Shaping a minibinder to a helical site on a rubrerythrin domain

A surface that mixes oily and charged side chains poses a problem for any binder. Covering nonpolar groups releases ordered water, but covering a charge is costly unless a polar partner replaces the water it loses. The largely helical site on this target, a rubrerythrin diiron-binding domain-containing protein from Sulfurovum sp., is such a mixture, with phenylalanines and isoleucines lying among arginines and glutamates. All structures and binding outcomes described here are computed, not measured in a laboratory.

Target sequence: MKKEFPNITLTQEAQDALTLFLFEESYKEYELIMVYNYSKANSNNAFLNRIFQILVDESFFHLRSFGQMMAQMGILGVPRSLMEEIYKFDNLEQFLKDGIQEEIGAKEECKRLADAVSSSSEHFASFFNFINNQENYHIALMEEALEHITKN

Starting minibinder, 70 residues: MKKKITWEDLDKRQRAMELIQALLDKIDSDDDDNLGDTLDDLFDIMDSSDDDDLKELLKDFLKYFRPLFR

In silico complex, binder last:
């Protein structure tokens, strides 16, 4: 059921870019949730586990919001399943390093999307600005987690 | 390291996210019971925090959230 807000009209180019972003990022959010939940289960470091819990919780928020946006756009789809090698995290340090780079890229894409839709939908622009701000915090969290892992 | 993350930073961030999720749950269930109380708690965090990044985050969320209700 749609909530009450203004009709949203996007250019085809903006809609295509938004659709691609939502599908690709949803896949990455599933990946993050699975890896960091498993990392928590295998760790006795309370501070590190709190970092992972925040990353997991905010990734669930992203998935929920992306799903709502896709529904508002009339998109019927689900993220792809994770590949089997992603379920193995013998290399958490590398996963965090790669994750930091992915968050930087997502932050940049959120900024581009916010700018691209701002004349058409302040609602979607506000969401991408919110996500862009969250990505800064996620980068700081991942850097802190990496420090804890590499210092031991 | 530019910013040190403390337990207090983590607790405050988690509380803010709990409130954000509660607001979205009310939208999903079409249920505005305690909506005012939840918003008041979020505004209390915004008003009491000296973390400008958290304040900006919450302002952006509220811009997103308001059109989802009347």
């Amino acid at each position: 059921m749609k909530k009450e807000f203004p009709n949203i009209t996007l250019t085809q180019e903006a809609q295509d870019a938004l659709t691609l972003f939502l599908f690709e990022e949803s896949y990455k959010e599933y990946e993050l949730i699975m890896v960091y939940n498993y990392s928590k289960a295998n760790s006795n470091n309370a501070f590190l586990n709190r970092i992972f819990q925040i990353l997991v919780d905010e990734s669930f928020f992203h998935l929920r919001s992306f799903g709502q946006m896709m529904a508002q756009m009339g998109i019927l789809g689900v993220p792809r399943s994770l590949m089997e090698e992603i379920y193995k995290f013998d290399n958490l340090e590398q996963f965090l390093k790669d994750g930091i780079q992915e968050e930087i890229g997502a932050k940049e894409e959120c900024k581009r999307l916010a700018d691209a839709v701002s004349s058409s939908s302040e609602h979607f622009a506000s969401f991408f600005n919110f996500i862009n701000n969250q990505e800064n915090y996620h980068i700081a969290l991942m850097e802190e987690a990496l420090e804890h892992i590499t210092k031991n | 390291m530019k910013k040190k993350i403390t337990w207090e930073d983590l607790d405050k961030r988690q509380r803010a996210m709990e409130l954000i999720q509660a607001l979205l749950d009310k939208i999903d269930s079409d249920d505005d019971d305690n909506l005012g109380d939840t918003l008041d708690d979020l505004f209390d965090i915004m008003d009491s925090s000296d973390d400008d990044d958290l304040k900006e985050l919450l302002k952006d969320f509220l811009k997103y959230f308001r059109p989802l209700f009347r």

Each variant is made from the best design so far, called the incumbent, and compared with it. Changes are always in the binder, and residues of the target are identified as such.

The first variant is P67L, in the binder's third helix, where proline only grazes target E4 and H123. Against the target, it is predicted to perform better than the starting design, and it becomes the incumbent. Leucine rests against target E122 and H123, and binder Y64 picks up target S126, although some first-helix contacts disappear. Leucine reaches farther than proline and has the backbone NH that a helix uses for hydrogen bonding, so either packing or helix geometry could explain the gain.

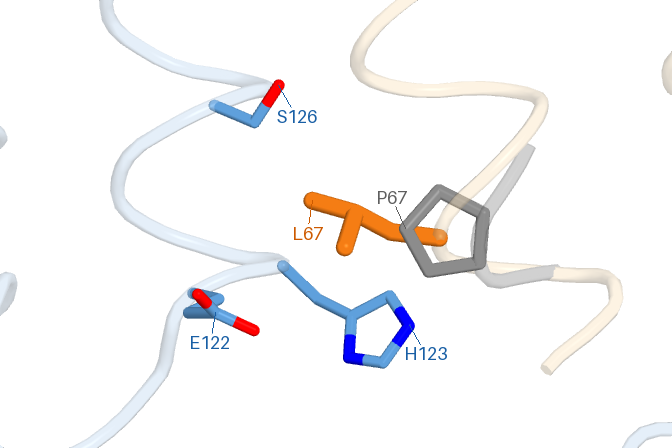
P67L with target E122, H123 and S126, showing the old side chain in gray, the new one in orange and target residues in blue. Here and below, any dashes link polar atoms that lie close in one sampled model; the discussion ignores those that don't recur across predictions.

D30N/K63E alters a loop aspartate with no steady partner on the target and a third-helix lysine that brushes target S126. The pair probably leaves the binder holding the target about as tightly, by prediction, so the incumbent stays. E63 now lies near the like charge of target E122, while binder K4 gains a salt bridge to target E147. The repulsion and attraction may offset each other, or both may count for little.

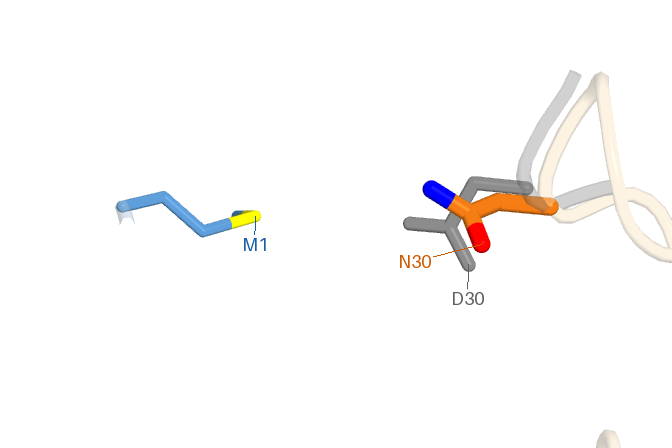
D30N shown with target M1.

K4N replaces a loop lysine that makes only glancing contact with target E144. The computed verdict is essentially unchanged binding, and the change is not kept. Asparagine finds no lasting partner, which suggests that the lysine's charge contributes little here.

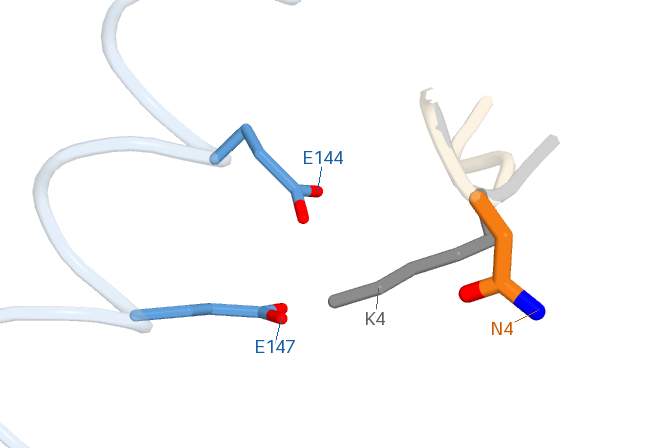
K4N shown with target E144 and E147.

L10Y/R70W changes a first-helix leucine nestled among target F47, R50, I51 and I54, along with the terminal arginine, which forms a salt bridge with target E122. The binder bearing both is predicted to underperform the incumbent by a wide margin and is set aside. No reliable bound arrangement emerges, so there are no new contacts to interpret. Tyrosine may be too large and polar for the leucine's niche, and tryptophan cannot preserve the salt bridge, but the two effects cannot be separated.

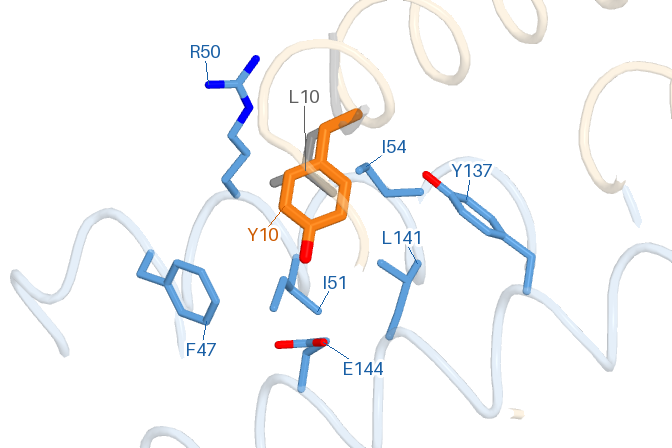
L10Y shown with target F47, R50, I51, I54, Y137, L141 and E144.

D28Y replaces a first-helix aspartate that touches target K2, pairs with the charge of target R64 and hydrogen-bonds to target Q68. In the model it likely leaves complex formation unaffected, and aspartate stays. Tyrosine lies against target F5 and Q68, apparently trading polar interactions for packing of similar worth.

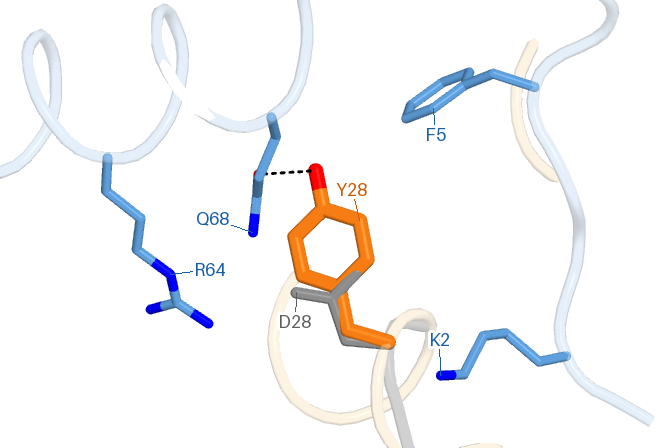
D28Y shown with target K2, F5, R64 and Q68.

W7L exchanges a first-helix tryptophan that spreads across target A46, F47 and R50. This variant is predicted to perform on par with the incumbent and is not adopted. Leucine retains only target F47, while several contacts shift elsewhere. The full breadth of the indole ring seems dispensable, perhaps because the nonpolar contact with that phenylalanine survives.

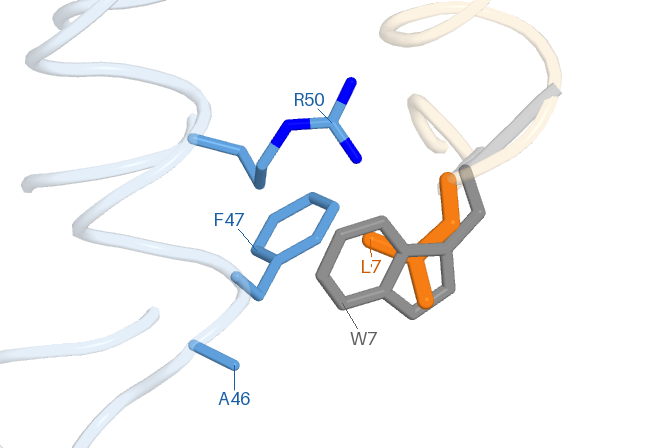
W7L shown with target A46, F47 and R50.

D60L/F69L lies in the third helix, where D60 sits against target F130 and hydrogen-bonds to target N133, and F69 has no persistent target contact. The prediction is that the binder probably holds the target more tightly, and both changes enter the incumbent. L60 lies along target N129, F130 and N133, while L69 remains out of contact. A carboxylate is expensive to bury against an aromatic ring, so leucine plausibly suits position 60 better even without the hydrogen bond. Neither change is tested alone, however, and F69L could act through the binder's fold.

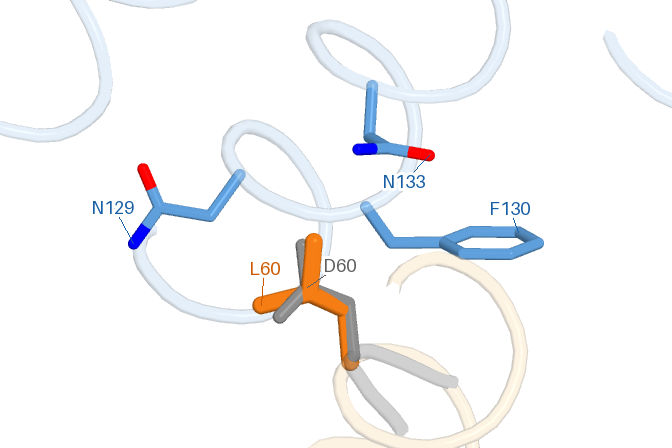
D60L shown with target N129, F130 and N133.

R13Y/F61Y involves both contacting helices. Binder R13, in the first, forms a salt bridge with target E58 and leans on target Y137, and binder F61, in the third, meets target F130. The predicted verdict is about the same binding, so the incumbent stands. Y13 contacts target I54, Y137 and L141 and hydrogen-bonds to target E58. Y61 touches target F130 and the target's own F61, and hydrogen-bonds to target Q134. These additions may merely repay the lost salt bridge and the aromatic contacts that binder M17, I20 and L57 give up.

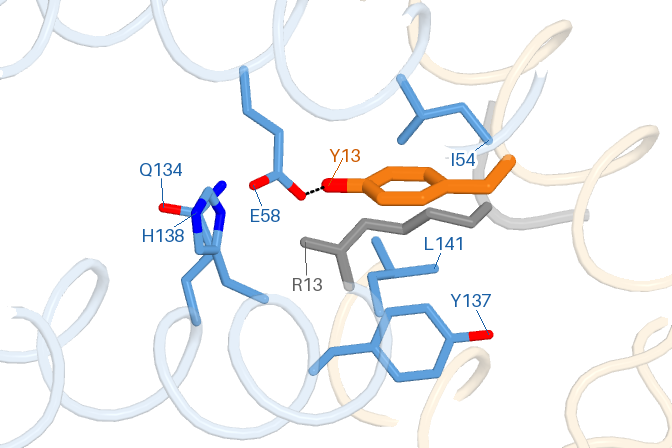
R13Y shown with target I54, E58, Q134, Y137, H138 and L141.

Q14L/L68A changes a first-helix glutamine that lies against target R50 and I54, hydrogen-bonding to the arginine, and a third-helix leucine that skims target H123. The binder bearing them is predicted to outperform the incumbent and takes its place. L14 fits against target R50, Q53 and I54, whereas A68 only brushes target K2 and H123. Binder D11, R13 and D53 also gain packing. Arginine and glutamine have hydrocarbon stems beneath their polar tips, so this patch may suit leucine better than its composition suggests, though the gain belongs to the pair.

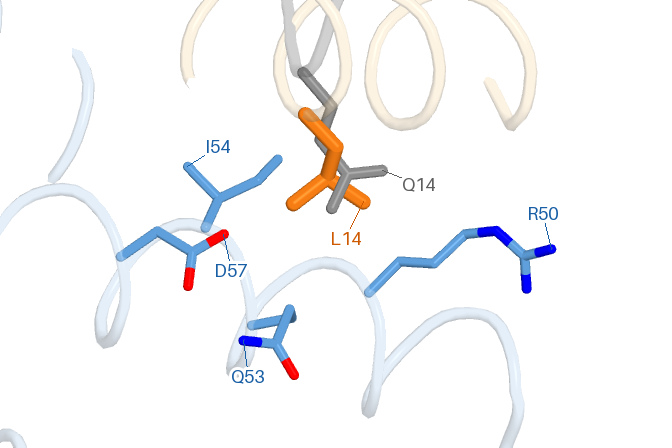
Q14L shown with target R50, Q53, I54 and D57.

D25N/F61L alters a first-helix aspartate that forms a salt bridge with target R64, and the phenylalanine that meets target F130. As modelled, it likely disfavors complex formation to a large degree, and it is dropped. N25 keeps a hydrogen bond to target R64, L61 touches target F61 and F130, and binder D28 loses its bond to target Q68. The missing charge, the missing ring or both could be responsible.

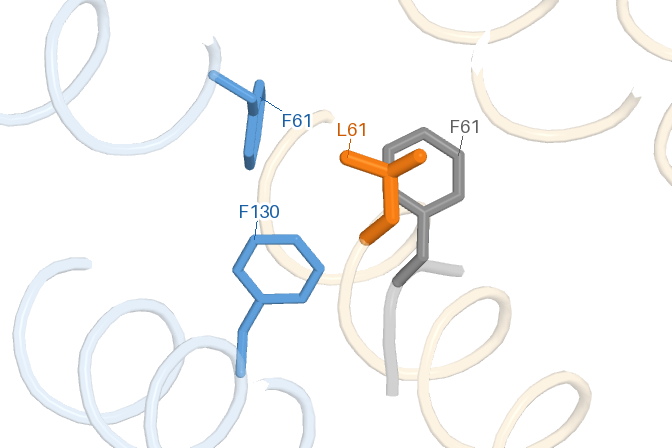
F61L, from D25N/F61L, shown with target F61 and F130.

F61L alone replaces the same ring beside target F130 and leaves binder D25 intact. Against the target, this variant is predicted to perform far worse than the incumbent, so phenylalanine stays. Leucine still reaches target F130, and the contacts do not explain so large a loss. Since tyrosine is tolerated here in R13Y/F61Y, an aromatic ring may supply a fit or internal support that leucine cannot. This change could account for the preceding result by itself, leaving the effect of D25N unknown.

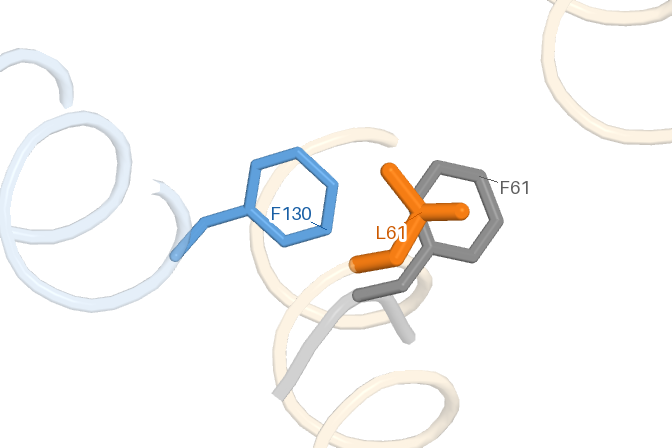
F61L shown with target F130.

R13Y/M17L changes neighbors one turn apart in the first helix. R13 pairs with target E58 and touches target I54 and Y137, while M17 lies against target E58 and F61. The pair is expected to leave the binder holding the target less tightly and is not kept. Y13 again packs broadly, now hydrogen-bonding to target E58 and Q134, but L17 retains only target E58. The earlier neutral pair containing R13Y casts suspicion on the shorter, branched leucine, although the backgrounds differ and neither change is isolated.

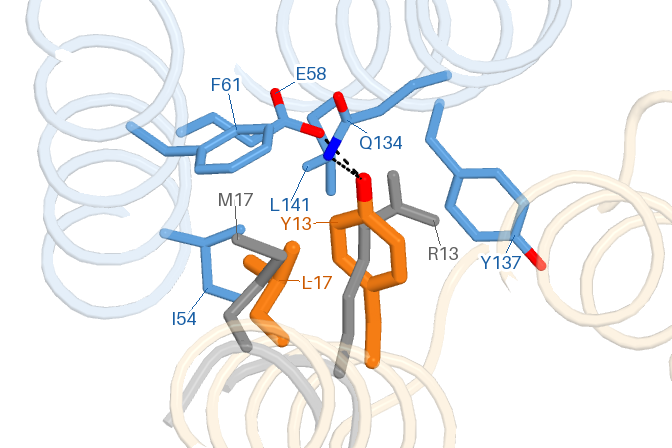
R13Y/M17L shown with target I54, E58, F61, Q134, Y137 and L141.

L14T replaces the leucine seated against target R50, Q53 and I54. The computed verdict is reduced binding, and leucine remains. Threonine hydrogen-bonds to target R50, as the original glutamine does, but gives up the packing. Nonpolar coverage seems worth more here than that bond, and threonine's lower preference for helices may add to the cost.

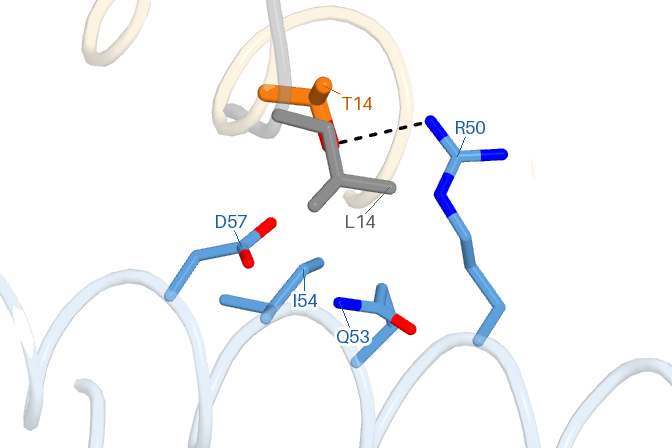
L14T shown with target R50, Q53, I54 and D57.

L14K/A68V changes that same leucine and the alanine that lightly touches target K2 and H123. The binder bearing these is predicted to underperform the incumbent, and neither is retained. K14 only grazes target D57, and V68 only grazes target H123. As with threonine, the packing at position 14 disappears, and a positive charge may also be unwelcome near target R50. A contribution from valine cannot be excluded.

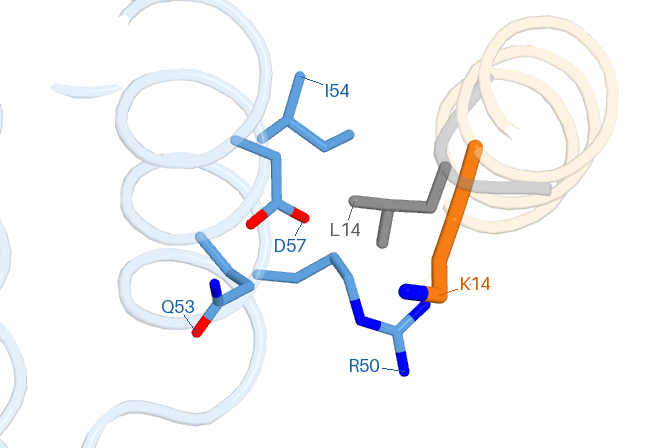
L14K shown with target R50, Q53, I54 and D57.

R13K puts lysine in place of the arginine that bridges to target E58 and rests on target I54 and Y137. The prediction is that it strongly disfavors complex formation, so arginine stays. Lysine keeps the packing but loses the salt bridge, and new bridges from binder K2 and K4 to target E143 and E144 do not compensate. Arginine's longer reach and flat guanidinium group probably engage target E58 in a way that equal charge alone cannot reproduce.

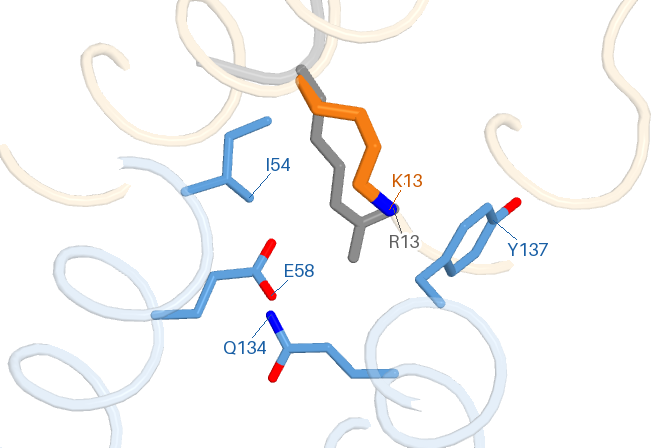
R13K shown with target I54, E58, Q134 and Y137.

M17H/R70W changes the methionine lying against target E58 and F61, and the terminal arginine, which has a backbone hydrogen bond with target K2 and a salt bridge to target E122. This variant is predicted to perform far worse than the incumbent and is discarded. Histidine contacts target D57 and hydrogen-bonds to target E58 but leaves target F61, and tryptophan finds no stable partner. Binder D25 also loses its bridge to target R64. Both variants containing R70W fare very poorly, yet each also alters a first-helix contact, so the cause stays uncertain.

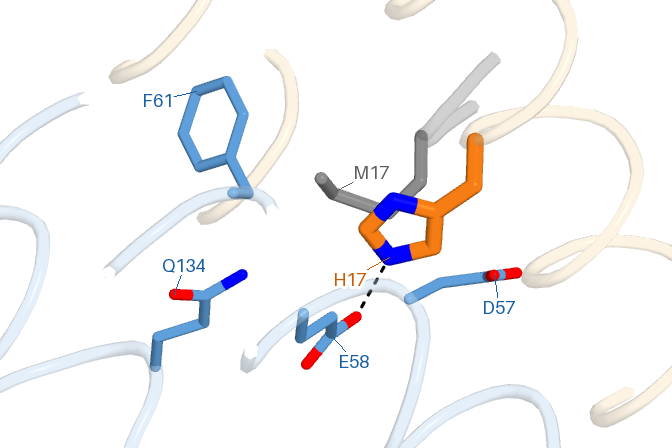
M17H shown with target D57, E58, F61 and Q134.

L24M replaces a first-helix leucine that rests on target F61. It probably leaves predicted binding about as tight as before, and the incumbent is unchanged. Methionine meets the same ring, suggesting that either nonpolar side chain can serve.

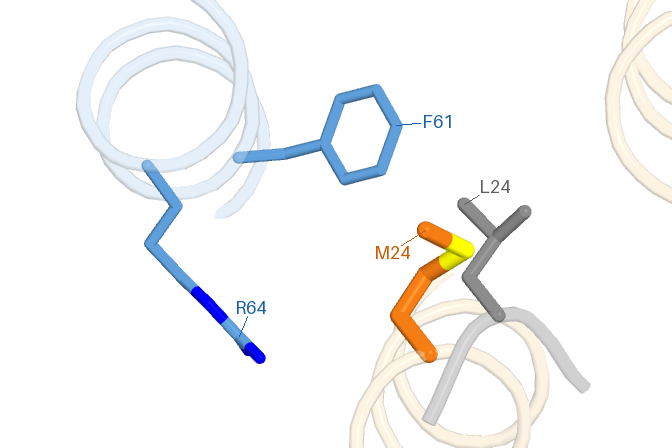
L24M shown with target F61 and R64.

W7D/L57S changes the tryptophan covering target A46, F47 and R50 and a third-helix leucine against target F130 and Q134. The modelled verdict is reduced binding, and the pair is dropped. D7 forms a salt bridge with target R50, and S57 hydrogen-bonds to target N133. These polar links must compete with water and apparently do not repay the lost packing on target F47 and F130, though each change's share is unknown.

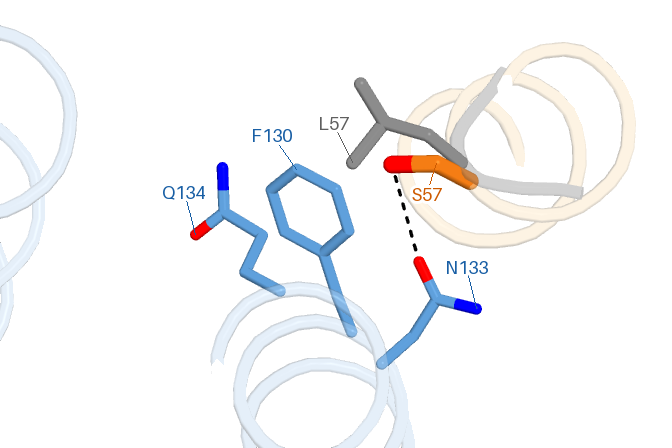
L57S shown with target F130, N133 and Q134.

L57M replaces only that leucine beside target F130 and Q134. The binder bearing it is predicted to outperform the incumbent, and the change is carried forward. Methionine touches the same residues, so the contacts offer no clear explanation. Its flexible chain and polarizable sulfur may settle more closely against the aromatic ring.

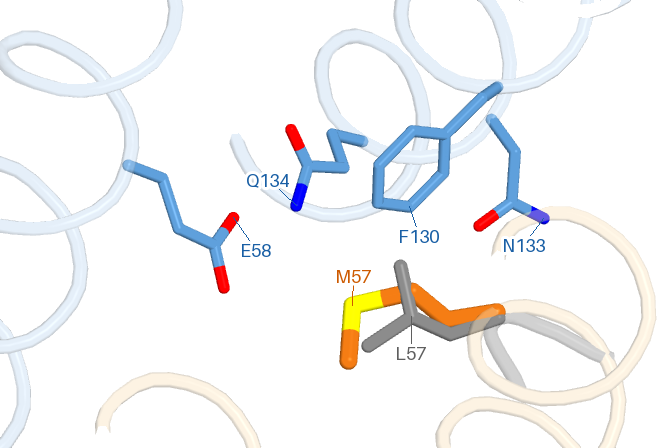
L57M shown with target E58, F130, N133 and Q134.

The best design overall carries Q14L/L57M/D60L/P67L/L68A/F69L. It is predicted to bind far better than the starting design, and its interface is modelled with confidence.

Final sequence: MKKKITWEDLDKRLRAMELIQALLDKIDSDDDDNLGDTLDDLFDIMDSSDDDDLKEMLKLFLKYFRLALR

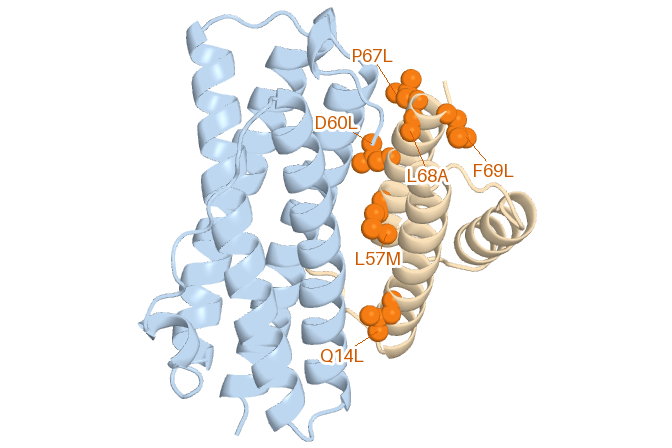
The whole final complex, with the target in pale blue, the binder in pale orange and side chains that differ from the start as orange spheres.

Against this target, the predictions favor two helices that lay down nonpolar side chains while keeping well-placed charge pairs. In the first helix, leucines at binder positions 10 and 14 cover the patch around target R50 and I54, and position 7 accepts tryptophan or leucine against target F47. Position 13 calls for a side chain that bonds to target E58, as arginine does and tyrosine may. Methionine is the best-supported choice at 17, and leucine or methionine serves at 24. Binder D11 pairs with target R50, and binder D25 and D28 with target R64, although position 28 also accepts tyrosine.

In the third helix, the predictions favor surrounding target F130 with methionine at binder position 57, leucine at 60 and an aromatic ring at 61, while binder Y64 and L67 cover the area around target H123. They argue most directly against lysine at 13, threonine at 14, leucine at 61 and proline at 67. With less certainty, because the evidence comes from paired changes, they also discourage tyrosine at 10, lysine at 14, leucine or histidine at 17, tryptophan at 70, and small polar residues at 7 and 57, which trade a fitted nonpolar contact for a salt bridge or hydrogen bond.